User: A leucine on one of the target's helices sits ringed by nanobody side chains. The target is a helix-turn-helix domain-containing protein from Actinomycetes: MTIPRLTNREAGVLDLLADGLTAAAIGRRLGISVRTVHRHQGNLYRKLRASDRLVAVLRAQHLGLLETRAPR

The starting nanobody is: EVQLVESGGGLVQPGGSLRLSCTTSTSLFSLLAVGWYRQAPGKQRELVASILRGGSTLYADSMKGRFTISRDNARNTVFLEMNNLTTEDTAVYYCNAFELDEDYYIERYWGQGTQVTVSS

Modelled complex:
Amino acid sequence: MTIPRLTNREAGVLDLLADGLTAAAIGRRLGISVRTVHRHQGNLYRKLRASDRLVAVLRAQHLGLLETRAPR
Amino acid sequence: EVQLVESGGGLVQPGGSLRLSCTTSTSLFSLLAVGWYRQAPGKQRELVASILRGGSTLYADSMKGRFTISRDNARNTVFLEMNNLTTEDTAVYYCNAFELDEDYYIERYWGQGTQVTVSS
Repeated sequence: MTIPRLTNREAGVLDLLADGLTAAAIGRRLGISVRTVHRHQGNLYRKLRASDRLVAVLRAQHLGLLETRAPR
Repeated sequence: EVQLVESGGGLVQPGGSLRLSCTTSTSLFSLLAVGWYRQAPGKQRELVASILRGGSTLYADSMKGRFTISRDNARNTVFLEMNNLTTEDTAVYYCNAFELDEDYYIERYWGQGTQVTVSS
């Protein structure tokens, strides 16, 4: 199984999605439009083969793309 | 195999509130996440809210502020409190859980769903 390559912006969006921020809040935090956040989300979900934010976060944790929240 | 039982659905007037419950057959500590998806007639199933093993919560953007997810680890139960309901919230609500199996694959489990109907 190949670990997907994320751009710096995609990784940043992923971290903030995992923290529970809305797309609007992510846009404000990163200084980009909500439309741009959605574009990065789409690319990120495609790379992670994820249908939504929850699946994306869980796959990212499993693949080591995020800090693990609990032992296992 | 993880089994999930939903309850708390029903008929409610617009502006009303409901609390959904999902009881899991195993400890919530052994699951990566437990949460809620919903499917309205003619629409795709969509994430509503989830609570991760570490306690973090995730909400779909459209649900923030009206819905609250919580858990009772002692009873292996996850709750969805839904407030200020509108007809757009009419759907079958499914409990959903993820587990990491012994071969390190993520396995996904669904409940059978509970109907929520918001109607005058």

How do they meet?

Expert: That leucine is target L54, surrounded by binder Y37, L47, S50, L58 and F98. Nearby, target L58 meets binder A33, F98 and I106. Numbering is sequential along each chain. Every structure and effect here is predicted, with no measurements involved. Each step is compared with the reference, the best design so far, initially the starting nanobody.

User: True or false: Y59L with Y104F weakens predicted binding.

Expert: True, it is predicted to weaken. Binder Y59 in CDR2 and Y104 in CDR3 hydrogen-bond through their backbones to target R53 and H62, respectively. New side chains could preserve such bonds, and the variant has no reliable pose, so the contacts leave this loss unexplained.

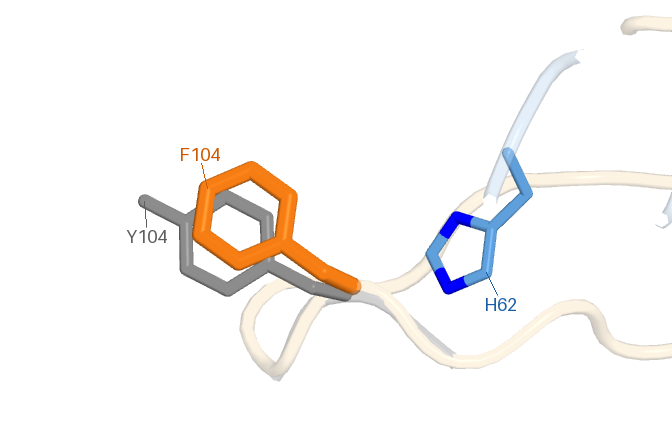
Y104F overlaid on the reference pose near target H62, with the old side chain gray, the new one orange and target residues blue. These views use one predicted model apiece and draw its polar contacts as dashes; a bond that most other predictions lack is treated as absent in the text.

User: Might A33V with T57Y make it a weaker binder?

Expert: Yes, much weaker in the prediction. Binder A33 in CDR1 rests against target L58, while T57 in CDR2 grazes target G20. Both replacements add bulk, so crowding is plausible, though neither can be blamed alone.

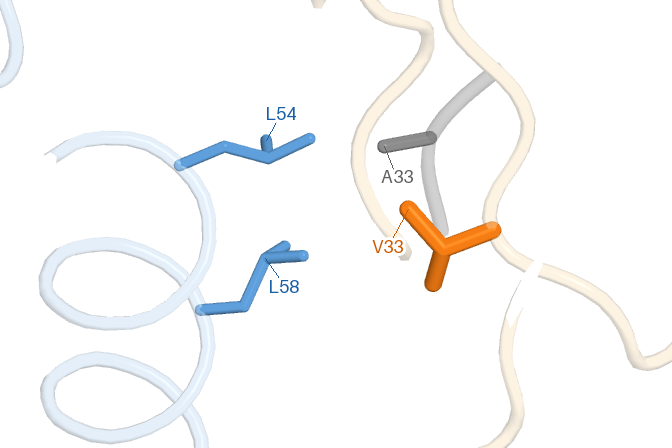
A33V beside target L54 and L58.

User: Which direction does binding move with L52W and R53K?

Expert: Sharply downward, as modelled. In CDR2, binder L52 brushes target L54, V57 and Q61, and binder R53 just reaches target R72. Lysine keeps the positive charge, whereas tryptophan adds a large double ring that may not fit beside the helix.

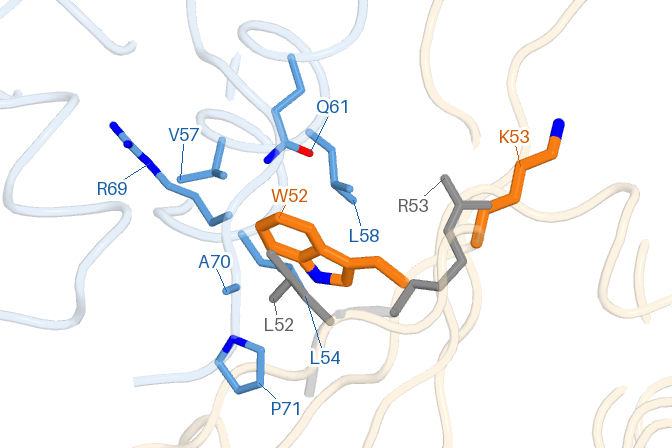
L52W and R53K with target L54, V57, L58, Q61 and R69 to P71.

User: How do A33I and Y59D affect recognition of the target?

Expert: Predicted recognition suffers greatly. Isoleucine may be too large where alanine's methyl group meets target L58. Aspartate replaces an aromatic ring with a charge, which could unsettle the binder backbone that bonds to target R53.

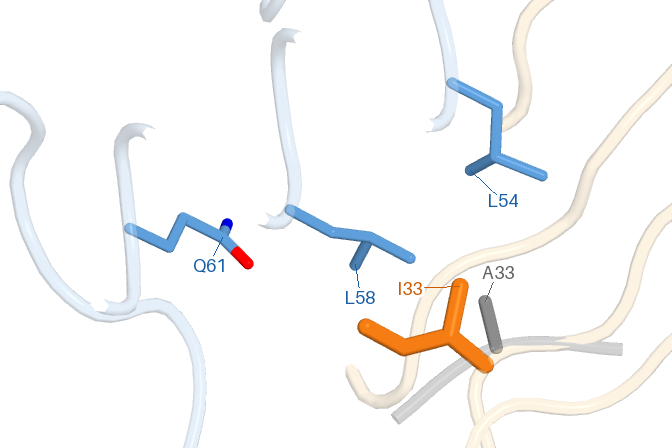
A33I on the reference pose, with target L54, L58 and Q61.

User: Give a verdict on L32F with S30A: tighter, looser or the same?

Expert: Far looser, by prediction. In CDR1, binder S30 has no lasting target contact and L32 only skims target L58. Such sparse contacts do not explain the drop; a changed loop shape is one possibility.

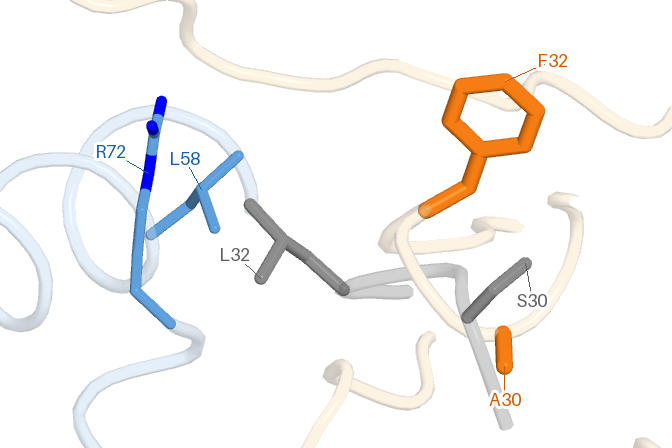
L32F and S30A with target L58 and R72.

User: True or false: L58R with F98K makes a weaker binder.

Expert: True, computed binding is much weaker. Binder L58 in CDR2 lies against target A18, R53, L54 and V57, and F98 in CDR3 covers target L54 and L58. The mutations put positive charges over a largely hydrophobic patch, where shedding their water is probably costly.

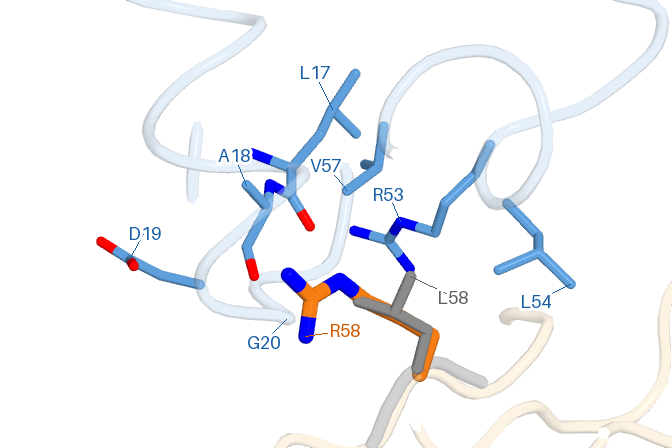
L58R on the reference pose, with target L17 to G20, R53, L54 and V57.

User: Would T57I with L58W weaken it?

Expert: Yes, predicted binding weakens. Binder T57 has only a glancing contact with target G20, but binder L58 nestles among target A18, L54 and V57. Both replacements are hydrophobic, which suggests that shape matters here too.

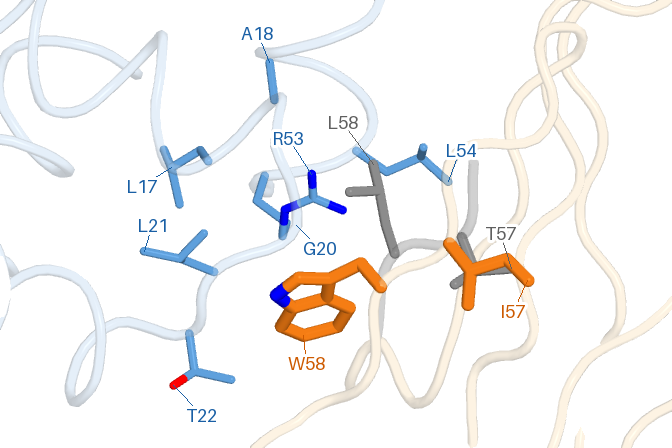
L58W and T57I with target L17, A18, G20 to T22, R53 and L54.

User: Which way does binding go with S30W and S56E?

Expert: Downward, the prediction says. Neither binder serine, S30 in CDR1 or S56 in CDR2, touches the target consistently. The variant cannot be placed with confidence, so the contacts offer no explanation.

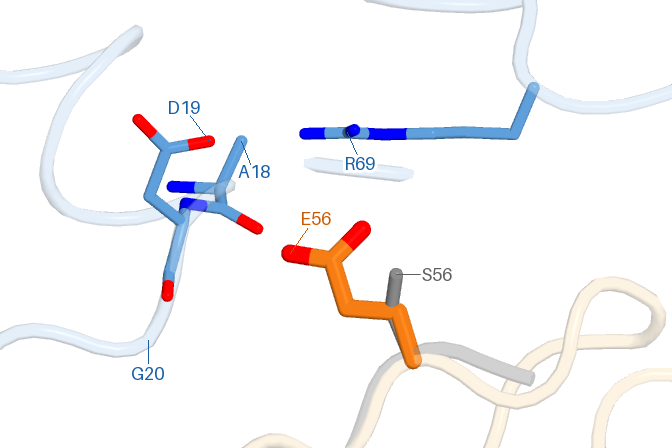
S56E on the reference pose, with target A18, D19, G20 and R69.

User: What do F98K and Y104G do to recognition?

Expert: Modelled recognition suffers badly. Lysine replaces the binder ring covering target L54 and L58, probably giving up hydrophobic packing. Glycine may also loosen the stretch of CDR3 whose backbone bonds to target H62.

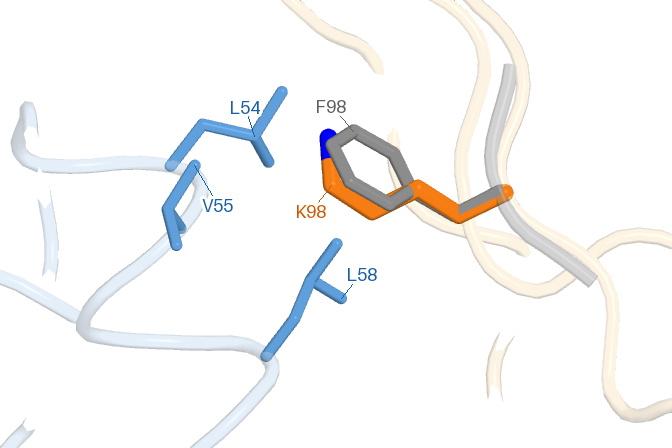
F98K on the reference pose, with target L54, V55 and L58.

User: Tighter, looser or the same with L52F and N96I?

Expert: Looser, as computed. Binder L52 lightly touches target L54, V57 and Q61, and N96 at the base of CDR3 grazes target L54. A rigid ring and a branched hydrophobic side chain may fit these margins poorly, although their effects cannot be separated.

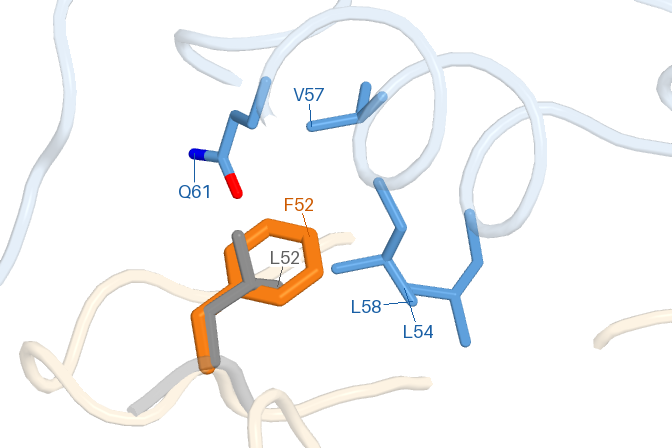
L52F on the reference pose, with target L54, V57, L58 and Q61.

User: True or false: F98L with Y104F weakens binding.

Expert: True, and the predicted loss is large. Leucine is hydrophobic but may not span target L54 and L58 as binder F98 does. Y104F removes a hydroxyl from the residue bonded to target H62. Its earlier pairing with Y59L costs less, which hints at the importance of F98 without isolating it.

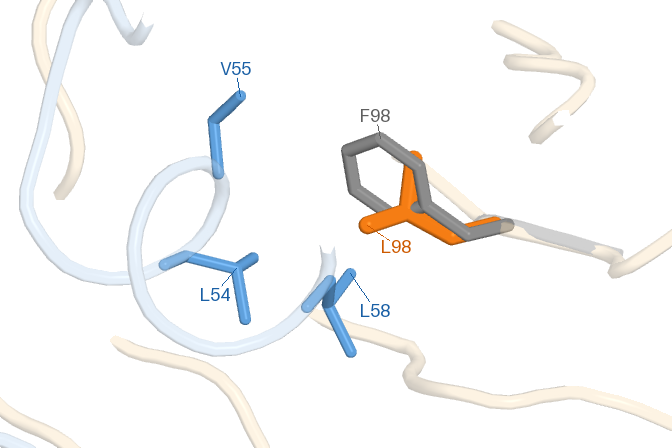
F98L on the reference pose, with target L54, V55 and L58.

User: Could you tell me whether L32I with L52Y makes a weaker binder?

Expert: Yes, a far weaker one is predicted. Binder L32 skims target L58, and binder L52 sits at the edge of target L54, V57 and Q61. Isoleucine branches closer to the backbone and tyrosine is bulkier, so either could disturb how the loops sit against the helix.

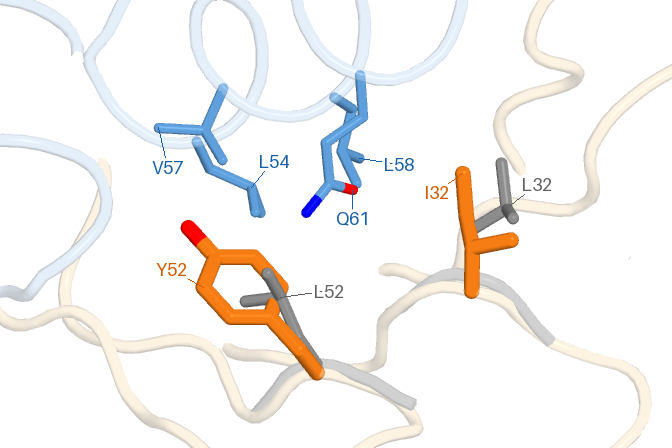
L52Y and L32I on the reference pose, with target L54, V57, L58 and Q61.

User: Which direction does binding move with F29S and Y105D?

Expert: Strongly upward in the prediction, and this variant becomes the reference. Neither binder position, 29 in CDR1 or 105 in CDR3, holds a steady target contact before or after. Elsewhere, binder L52 now packs against target L54 and L58, while binder I106 loses its contact with target H62. Trading two aromatics for small polar residues may let the loops settle differently, but neither mutation can take the credit alone.

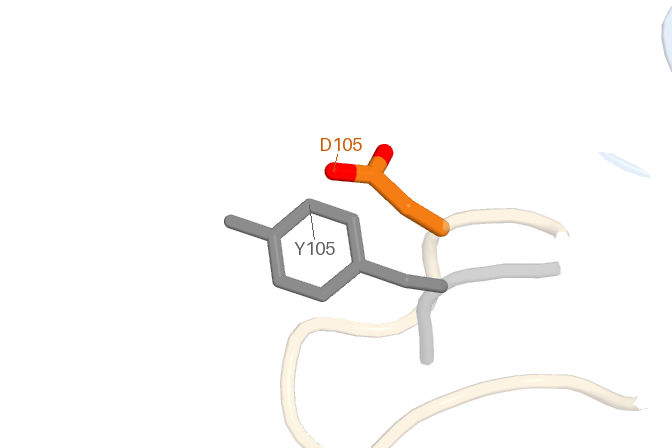
Y105D, with no target residue near enough to be drawn.

User: Help me understand the effect of L52G with Y104V on recognition.

Expert: Predicted recognition falls far below the new reference. Glycine removes the binder side chain that now lies on target L54 and L58, probably leaving a gap. Valine could also alter the CDR3 backbone that bonds to target H62.

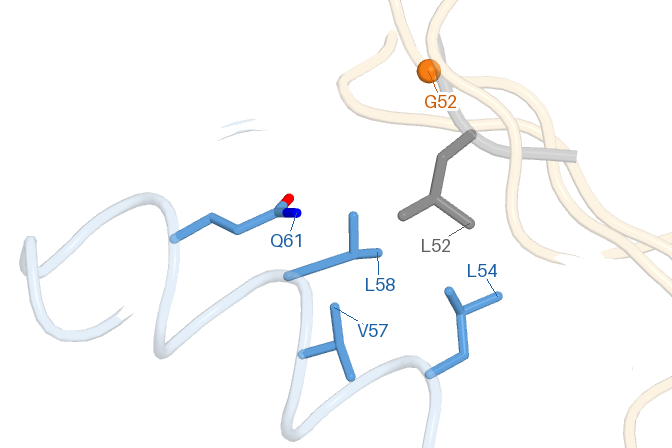
L52G with target L54, V57, L58 and Q61.

User: What is the verdict on L32M with L58Y?

Expert: Much looser binding is expected. Binder L58 fits against target A18, L54 and V57, where tyrosine's long, polar-tipped ring may sit badly. Methionine also changes binder L32, a light contact with target L58, so the cause remains uncertain.

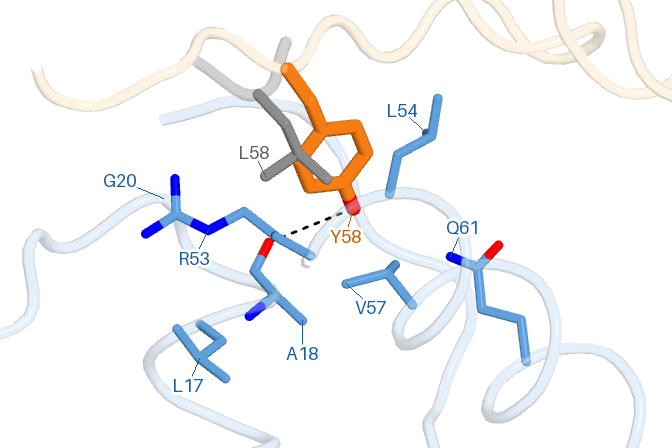
L58Y with target L17, A18, G20, R53, L54, V57 and Q61.

User: True or false: L32E with G55V makes binding weaker.

Expert: True, far weaker as modelled. Glutamate brings a charge to where binder L32 brushes the hydrophobic target L58. Binder G55 in CDR2 just reaches target P71, and valine there could crowd the target or restrict the turn.

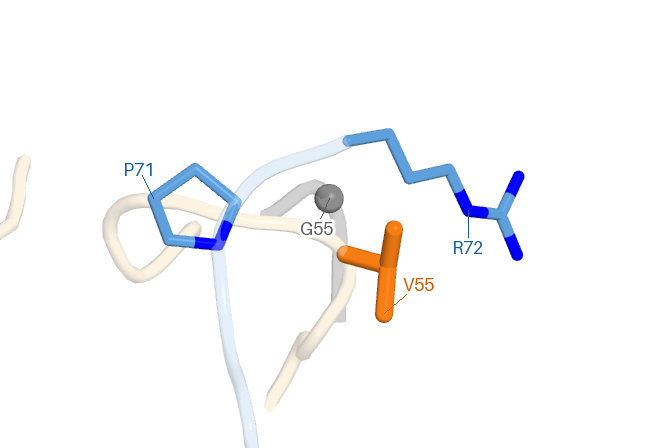
G55V with target P71 and R72.

User: Might L32A with L52A weaken the binder?

Expert: Yes, predicted binding drops steeply. Both binder leucines reach target L58, L32 faintly and L52 more fully, and L52 also covers target L54. Alanine is probably too short to maintain that packing.

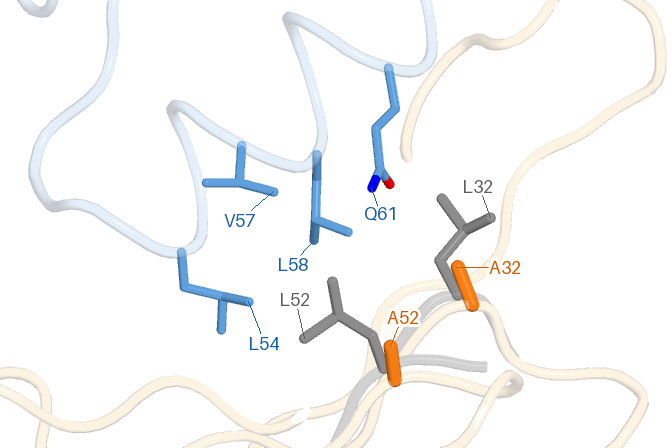
L52A and L32A on the reference pose, with target L54, V57, L58 and Q61.

User: Where does binding go with E102P and I106L?

Expert: Upward, by prediction, so both join F29S and Y105D in the reference. Binder I106 touches target L58 and R59 before this step, whereas L106 keeps only L58. Binder D105 now forms a salt bridge with target R59. Position 102 makes no lasting contact either way. Proline may stiffen CDR3, or leucine may make room for the charge pair; the step does not distinguish these.

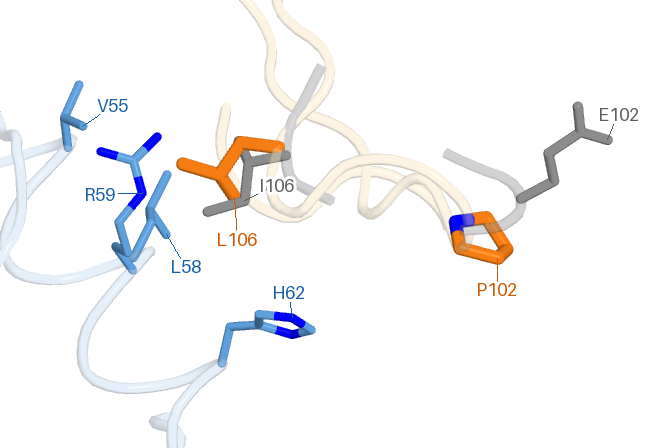
I106L and E102P with target V55, L58, R59 and H62.

User: How does recognition respond to A33W with D105R?

Expert: It suffers heavily in the prediction, and the reference stands. Tryptophan probably overfills the space between binder position 33 and target L58. Arginine replaces the acidic partner of target R59 with a like charge, plausibly turning attraction into repulsion.

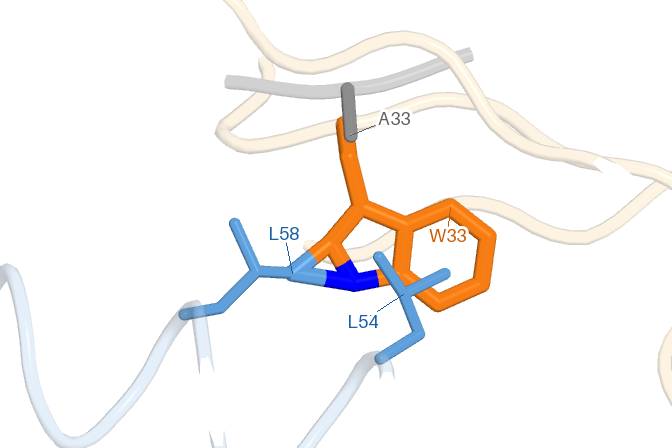
A33W with target L54 and L58.

User: Which design comes out best overall?

Expert: The one carrying F29S, E102P, Y105D and I106L. It is predicted to bind far better than the start, with moderate confidence in its interface. Its sequence is: EVQLVESGGGLVQPGGSLRLSCTTSTSLSSLLAVGWYRQAPGKQRELVASILRGGSTLYADSMKGRFTISRDNARNTVFLEMNNLTTEDTAVYYCNAFELDPDYDLERYWGQGTQVTVSS

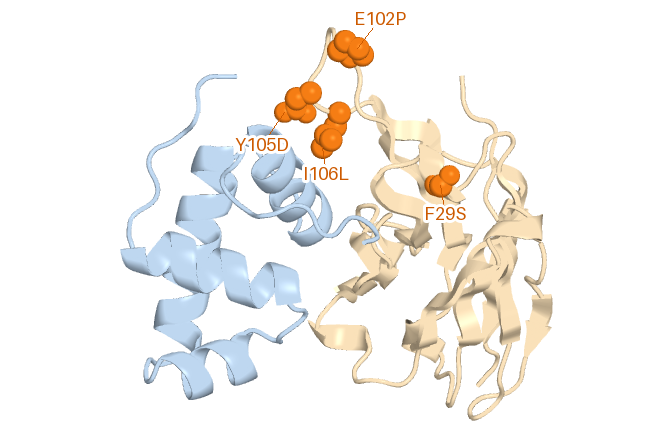
The whole final complex, with the target pale blue, the binder pale orange and side chains that differ from the start as orange spheres.

User: What does this target want from a binder?

Expert: The predictions favor a closely fitted, mostly hydrophobic cover over target L54 and L58. Binder Y37, L47, S50 and L58 surround target L54, with that last binder leucine also reaching target A18 and V57. Target L58 takes a small alanine at binder position 33 and leucines at 52 and 106. The aromatic ring of binder F98 spans both target leucines and V55.

Around this patch, the models favor polar partners. Binder D61 forms a salt bridge with target R53 and hydrogen-bonds to the backbone of target A23, while binder D105 pairs with target R59. Binder Y37 hydrogen-bonds to target D52, and the backbone of binder Y59 to target R53.

In the binder, the predictions argue against enlarging A33, shrinking L52, putting aromatics at 52 or 58, replacing L32 or F98, and placing positive charge at 58, 98 or 105. These cautions are inferences, since the mutations come in pairs and the losing variants lack dependable poses. Both predicted gains keep the central residues and change the loops around them.